The target is cytochrome b-c1 complex subunit 7.

Target sequence: MAYLIPRILSQRSETAARQLFKMNGYNRYGFYHDDLIGGYNNTINPTVAEAYRRLLIDKPEEHDQRVYRALRASQLKIRKEILPEDQWTTYEEDMTKGRYLQPYLRQIEEEEREKARFAVEE

Starting antibody Fv, with each chain numbered sequentially: VH: EVQLVESGGGLVQPGGSLRLSCAASGFTFDYYGMTWVRQAPGKGLEWVSYIRLSGSTTYYADSVKGRFTISRDNSKNTLYLQMNSLRAEDTAVYYCARPLFPGGPSGLDVWGQGTLVTVSS VL: DIQMTQSPSSLSASVGDRVTITCQASQDIRYSLNWYQQKPGKAPKLLIYDANLLHTGVPSRFSGSGSGTDFTFTISSLQPEDIATYYCQQDYSPPYTFGQGTKVEIK

Structure prediction before any mutation:
Amino acid sequence: MAYLIPRILSQRSETAARQLFKMNGYNRYGFYHDDLIGGYNNTINPTVAEAYRRLLIDKPEEHDQRVYRALRASQLKIRKEILPEDQWTTYEEDMTKGRYLQPYLRQIEEEEREKARFAVEE
Amino acid sequence: EVQLVESGGGLVQPGGSLRLSCAASGFTFDYYGMTWVRQAPGKGLEWVSYIRLSGSTTYYADSVKGRFTISRDNSKNTLYLQMNSLRAEDTAVYYCARPLFPGGPSGLDVWGQGTLVTVSS
Amino acid sequence: DIQMTQSPSSLSASVGDRVTITCQASQDIRYSLNWYQQKPGKAPKLLIYDANLLHTGVPSRFSGSGSGTDFTFTISSLQPEDIATYYCQQDYSPPYTFGQGTKVEIK
Repeated sequence: MAYLIPRILSQRSETAARQLFKMNGYNRYGFYHDDLIGGYNNTINPTVAEAYRRLLIDKPEEHDQRVYRALRASQLKIRKEILPEDQWTTYEEDMTKGRYLQPYLRQIEEEEREKARFAVEE
Repeated sequence: EVQLVESGGGLVQPGGSLRLSCAASGFTFDYYGMTWVRQAPGKGLEWVSYIRLSGSTTYYADSVKGRFTISRDNSKNTLYLQMNSLRAEDTAVYYCARPLFPGGPSGLDVWGQGTLVTVSS
Repeated sequence: DIQMTQSPSSLSASVGDRVTITCQASQDIRYSLNWYQQKPGKAPKLLIYDANLLHTGVPSRFSGSGSGTDFTFTISSLQPEDIATYYCQQDYSPPYTFGQGTKVEIK
């Protein structure tokens, strides 16, 4: 099966990925990885802003859940606190749920490459 | 519409067992941990149990620990409570509830209507 | 386990009165406190989370304050539809205990 070969190779990188997750510390605020792409307040990046706009249209529940996570995290940061440990995002949850923005970012990046190719060719 | 519907309540003798179900609809079930709360007739709310979104971690009130088992089937959008060694003091309306925040047990913003469990000889 | 003690157990007030309910935790729970309203025969309804944040759709006459061990829930101007039992709940450490409830009635 195709997964057996990538799975064997990814086991070595799995250890590194878990260590990076632990070092980043965003999970202590209940964040997923993609919650921090551009941040809630980083609407200056038009690619990220468009990705969230598409997310809202396609999956309004997931968009709203990100808004709730950001609201809670901002309160924790104001109070200089983290969540109780039993509420921290786990690595497994982040890897299964925390990459929700990636499909939209890939769509937009491909569209931008296509525009750039058209502009150069003409 | 976001909705939780409990079922499986009824009359059971002390020492008996009962399995409660909570059917979820209108939201992405496996993004949320889930909670059971009970209320004895004329009494206050009592937190019973919590399960994380993946089912990997569970917590119980001391009064039910070792007798009750919370579980979930994310493919069926269903939460369960297996109740064994039932006692008269377990008589209550049992609610399932969804927390407001996906990663935590609190801010219970969606509740079912409850299912009555009566433990009586 | 964290014990949550509400005060008073019941109260009567007139329409328009300011109503205050307190909740005391047996240990520091920071801001990890929720307030619920339960009308007879109904499931509870979330009013306030994180001690002082108003849940969507809840009227602004409801408010919460406090941190640590001492928390206050206030109805600024009691309305007839506010007849209910109110519960606090801590979500800092399992078991996530509720207070015993405060029954609010109209005189």

All structures and outcomes here are computed, not measured, and reflect how a structure prediction model rates each variant's interface.

Step 1. What happens with VH Y to D at position 32 and G to A at position 103?

Prediction: The variant ranks lower, so the starting design remains the parent. VH D32 trades tyrosine's hydrogen bonds to target E61 and Q65 for a salt bridge to K97, while VH A103 only grazes the target. Neighbouring hydrogen bonds also shift, suggesting a costly rearrangement.

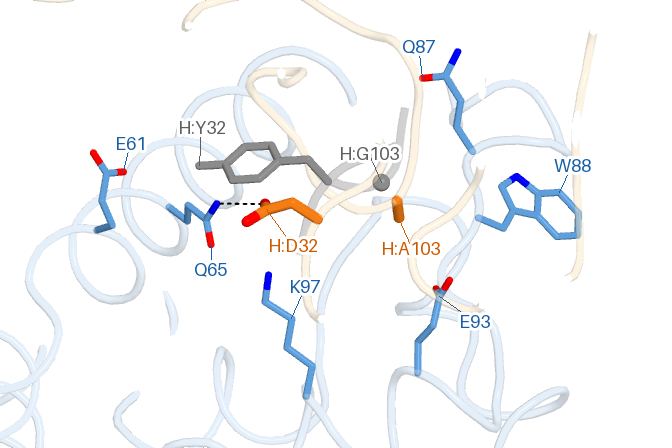
VH Y to D at position 32 and G to A at position 103, with old side chains gray, new ones orange, and target residues, including E61, Q65 and K97, blue. Each close-up shows one of several predicted models, with close polar atoms joined by dashes; the description keeps to bonds found in a majority of the models.

Step 2. What about VH S to L at position 106, with VL Y to F at position 31, Y to K at position 49 and P to T at position 94?

Prediction: The modelled interface deteriorates. VH L106 gains packing against target R72, and VL F31 and T94 keep their predecessors' contacts. However, VL K49 loses a faint contact with target L71, and VH P102 stops packing against target Q65.

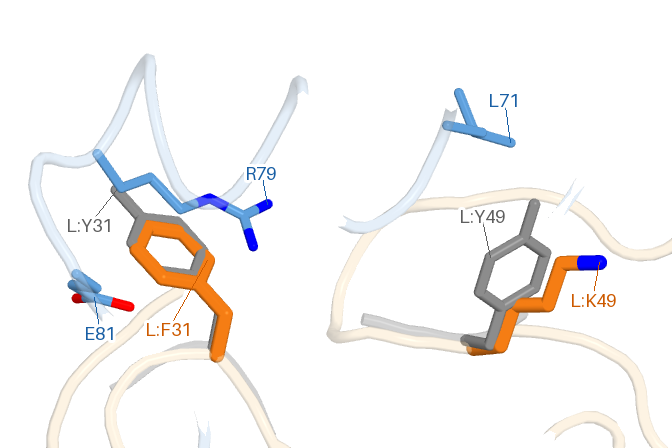
The mutations at VL 31 and 49, with target L71, R79 and E81.

Step 3. How do VH P to D at position 105 and VL N to D at position 52 fare?

Prediction: This pair ranks higher and is carried forward. VL N52 has no stable partner, whereas aspartate forms a salt bridge with target R79. VL R30 also pairs with target E81. These charge pairs plausibly outweigh the loss of proline's packing against target Q87.

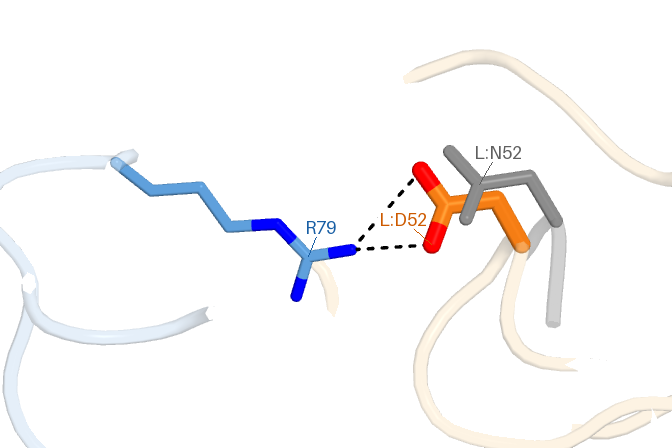
VL N to D at position 52, with target R79.

Step 4. What follows from VH R to K at position 52 and VL L to F at position 53?

Prediction: The design ranks far lower, with no reliable placement on the target. In the parent, VL L53 rests against target Q75, while VH R52 pairs with target E93 and hydrogen-bonds to the backbone of D86 and W88. Lysine keeps the charge but may be unable to sustain that network.

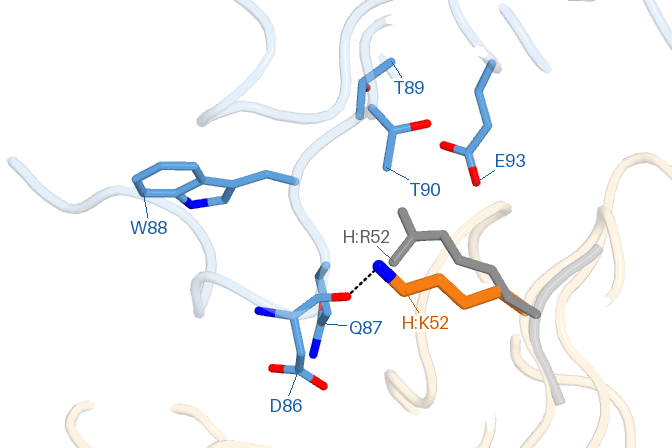
VH R to K at position 52, with target D86, W88 and E93.

Step 5. What if VH takes L to N at position 53 and F to S at position 101?

Prediction: The modelled interface deteriorates sharply, and the docking becomes uncertain. The parent's VH L53 lies against target E93, and VH F101 against target Y68, R69 and R72. Small polar replacements probably cannot supply the same packing surface.

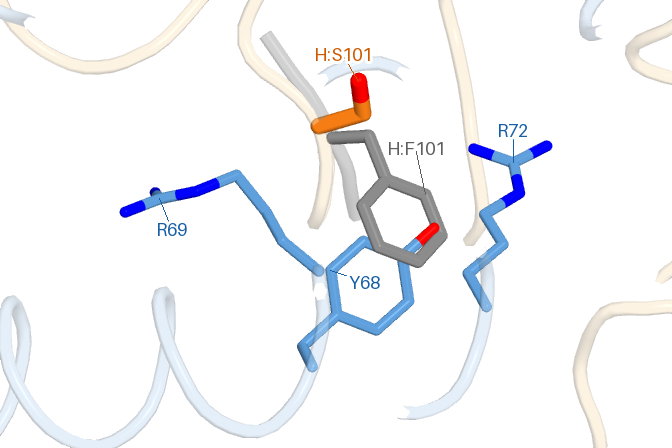
VH F to S at position 101, with target Y68, R69 and R72.

Step 6. How does the parent respond to VH Y to V at position 31 and VL Y to H at position 49?

Prediction: The result ranks far lower. VH V31 keeps target K97 and adds contacts with E62 and Q65, but VH Y32 loses its hydrogen bond to target E61. VL H49 gives up glancing contacts with target Y68 and L71. These changes hardly explain so large a drop.

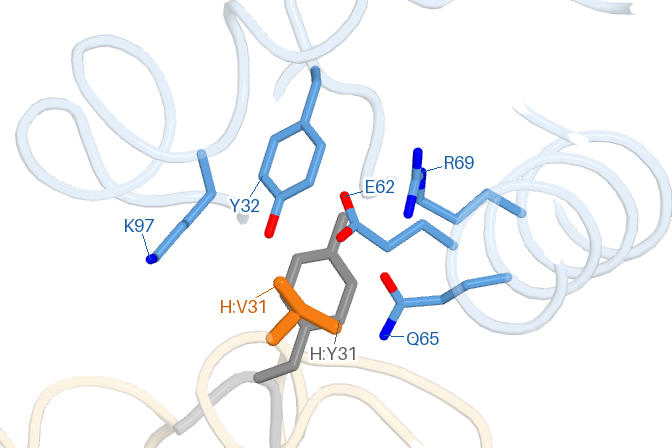
VH Y to V at position 31, with target E62, Q65 and K97.

Step 7. What comes of VH D to E at position 30, F to K at position 101 and G to H at position 104, plus VL H to I at position 55?

Prediction: The ranking falls steeply, and no dependable complex emerges. The parent's VH D30 pairs with target K97, while VH G104 and VL H55 make only marginal contact. One possible cause is that VH K101 replaces aromatic packing with a positive charge near target R69 and R72.

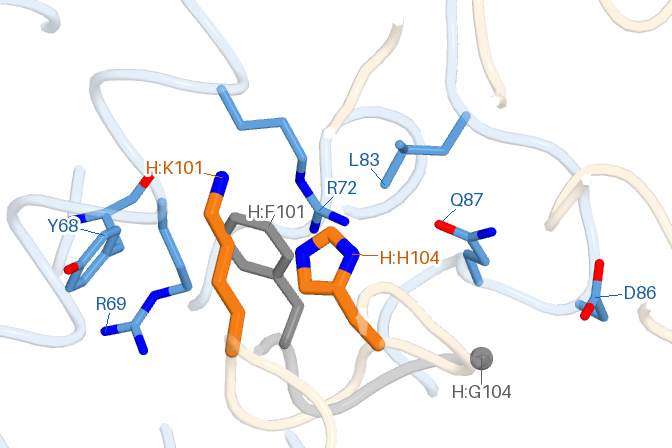
The mutations at VH 101 and 104, overlaid on the parent's pose, with target Y68, R69, R72 and Q87.

Step 8. What about VH T to Q at position 28 and G to K at position 104?

Prediction: This variant ranks far below the parent and cannot be placed with confidence. It removes the threonine that hydrogen-bonds to target E61 and adds a long, charged side chain where glycine skims target D86 and Q87. Either mutation could be responsible.

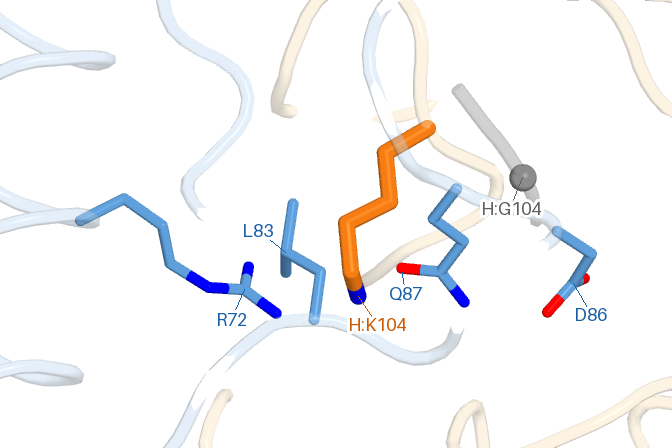
VH G to K at position 104, with target R72, D86 and Q87.

Step 9. What happens with VH G to Q at position 104, plus VL Y to L at position 31, D to S at position 52 and L to Y at position 53?

Prediction: The modelled interface deteriorates markedly. VH Q104 reaches target R72 and L83, VL L31 retains its packing, and VL Y53 adds contact with target R79. Yet VL S52 reduces the R79 salt bridge to a hydrogen bond, and VH Y32 loses its hydrogen bonds to target E61 and Q65. The losses appear to dominate.

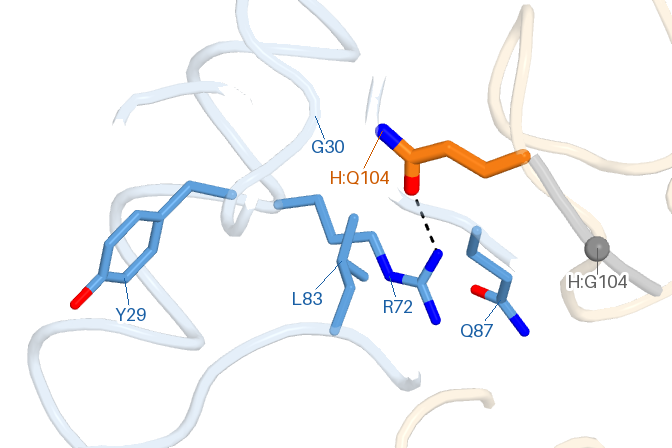
VH G to Q at position 104, with the parent overlaid on the new pose beside target R72, L83 and Q87.

Step 10. How do VH F to L at position 27 and VL D to Q at position 50 fare?

Prediction: The modelled interface improves, making this the new parent. VH position 27 only brushes target E61 either way. VL Q50 keeps the packing against target R72 and the backbone hydrogen bond with R79, then adds another hydrogen bond to R79. Its amide, able to both donate and accept, may explain the gain.

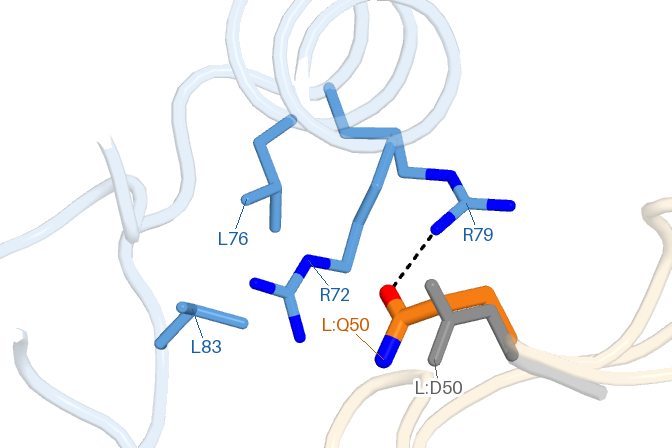
VL D to Q at position 50, with target R72 and R79.

Step 11. What follows from VH R to F at position 98, L to F at position 100 and G to R at position 104, with VL Q to R at position 50?

Prediction: The combination ranks lower. VH F98 has no lasting contact, and VH F100 exchanges packing against target Y68 for a backbone hydrogen bond with Q65. VH R104 gains a salt bridge to target E93 but sits near target R72, while VL R50 lies near target R79. Repulsion between these arginines probably contributes.

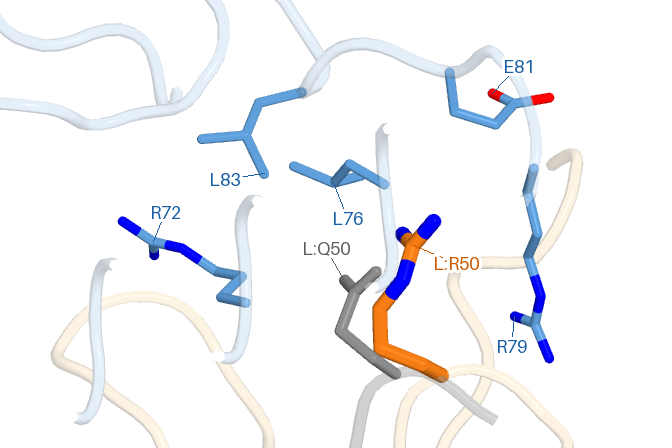
VL Q to R at position 50, with target R72 and R79.

Step 12. What if VH takes D to S at position 30, and VL takes Q to D at position 50, D to T at position 91 and Y to R at position 96?

Prediction: The parent ranks higher and stays. VL D50 and R96 form salt bridges with target R72 and D86, respectively, and VL T91 preserves the backbone bond with target Q87. The cost may lie in VH S30 offering target K97 only a hydrogen bond, or in losing glutamine's extra bond to target R79.

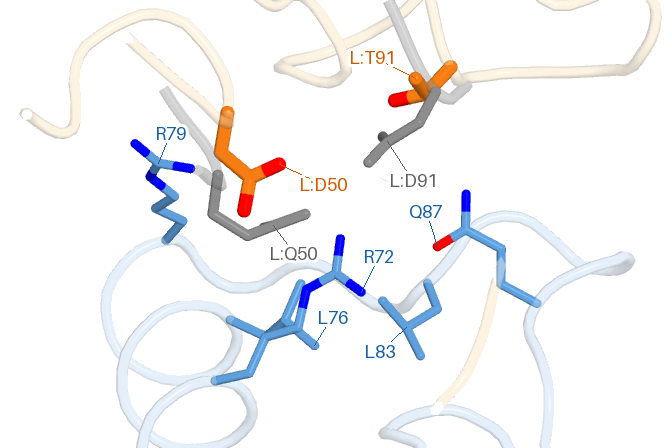
The mutations at VL 50 and 91, with target R72, R79 and Q87.

Step 13. What comes of VH L to F at position 27 and L to H at position 100, with VL Q to D at position 50 and D to T at position 52?

Prediction: The modelled interface deteriorates greatly. VH F27 remains peripheral, and VL D50 takes over the salt bridge to target R79. VL T52 and VH H100 lack stable partners, however, and VL R30 loses its salt bridge to target E81. Losses on both chains may add up.

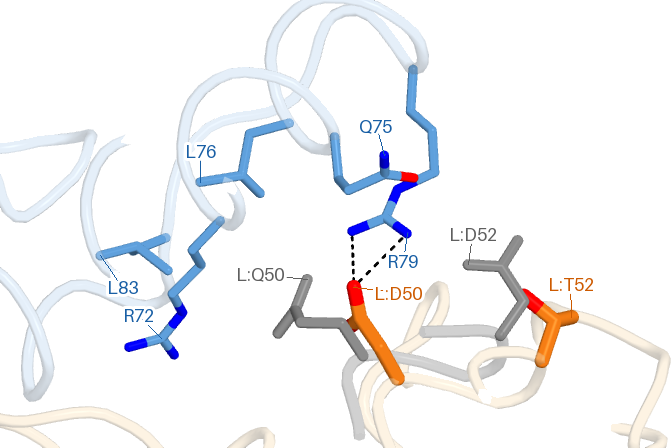
The mutations at VL 50 and 52, with target R72, Q75 and R79.

Step 14. What about VH Y to R at position 31, Y to E at position 32 and P to D at position 102, plus VL Y to D at position 31?

Prediction: The design ranks much lower, with its docking unresolved. VH P102 makes little contact in the parent, but the three tyrosines together cover target E61, E62, Q65, R79, E81 and K97. Replacing their rings with charged groups likely sacrifices that packing.

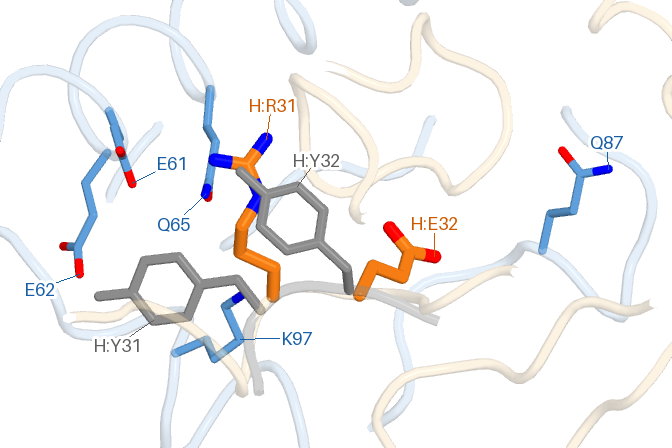
The mutations at VH 31 and 32, with target E61, E62, Q65 and K97.

Step 15. What happens with VH S to L at position 54, D to S at position 105 and D to G at position 109, plus VL L to Y at position 53?

Prediction: The variant ranks higher and becomes the parent. VH L54 packs against target E92 and E93, where serine has no steady contact, and VL Y53 extends its packing from target Q75 to include R79. VH S105 and G109 make little or no contact. The added surface may offset lost hydrogen bonds to target E61, although step 9 shows that VL Y53 does not guarantee a gain.

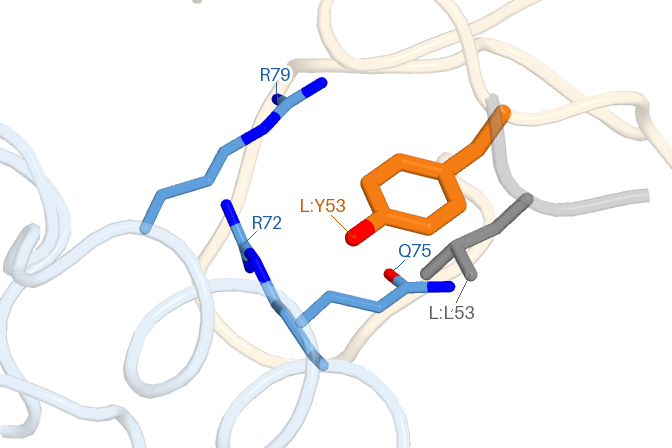
VL L to Y at position 53, with target R72, Q75 and R79.

Step 16. How do VH D to E at position 30 and L to E at position 53 fare?

Prediction: The modelled interface deteriorates severely. VH E30 keeps the salt bridge to target K97 but approaches target E62. VH E53 replaces leucine's packing against target E93 and K97 with a negative charge beside E93. Both mutations plausibly introduce repulsion.

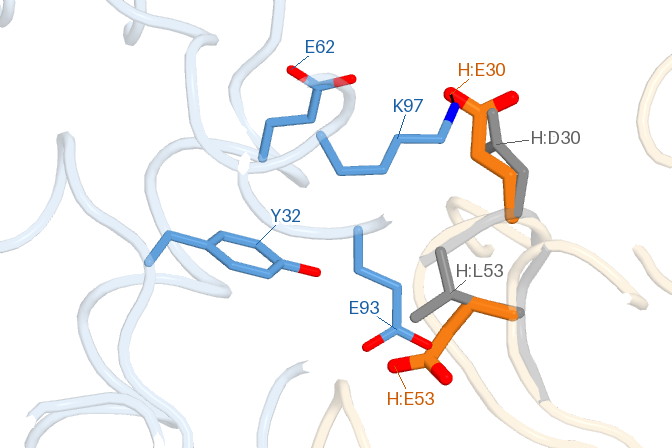
The mutations at VH 30 and 53, with target E62, E93 and K97.

The best design comes from step 15 and ranks far higher than the start, with a confidently predicted interface. It carries VH L27, L54, S105 and G109, and VL Q50, D52 and Y53.

Final sequence: VH: EVQLVESGGGLVQPGGSLRLSCAASGLTFDYYGMTWVRQAPGKGLEWVSYIRLLGSTTYYADSVKGRFTISRDNSKNTLYLQMNSLRAEDTAVYYCARPLFPGGSSGLGVWGQGTLVTVSS VL: DIQMTQSPSSLSASVGDRVTITCQASQDIRYSLNWYQQKPGKAPKLLIYQADYLHTGVPSRFSGSGSGTDFTFTISSLQPEDIATYYCQQDYSPPYTFGQGTKVEIK

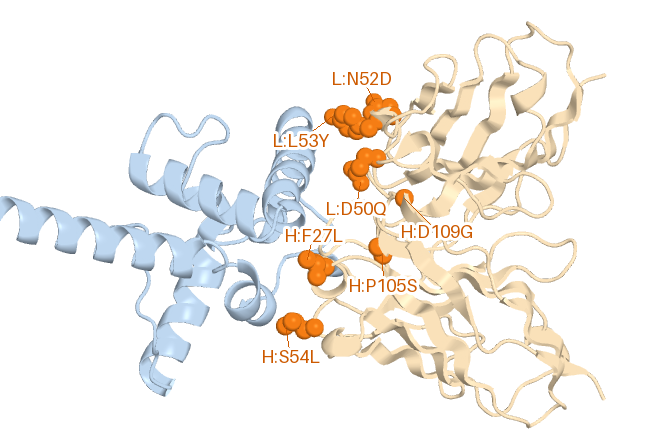
The final complex, with the target pale blue, the binder pale orange and side chains that differ from the start as orange spheres.

No mutation is tested alone, so individual preferences are inferences. On VH, the predictions favor aromatic rings at 31, 32 and 101 against the target's helical surface from E62 to R72. They also favor aspartate at VH 30 for target K97, arginine at VH 52 for target E93 and the nearby backbone, and leucines at VH 53 and 54 against target E93 and its neighbours.

On VL, they favor surrounding target R79 with tyrosines at 31 and 53, glutamine at 50 and aspartate at 52, while VL R30 pairs with target E81. They argue against enlarging VH G104, replacing the contacting rings with small or charged side chains, and placing like charges beside target E62, R72, R79 or E93.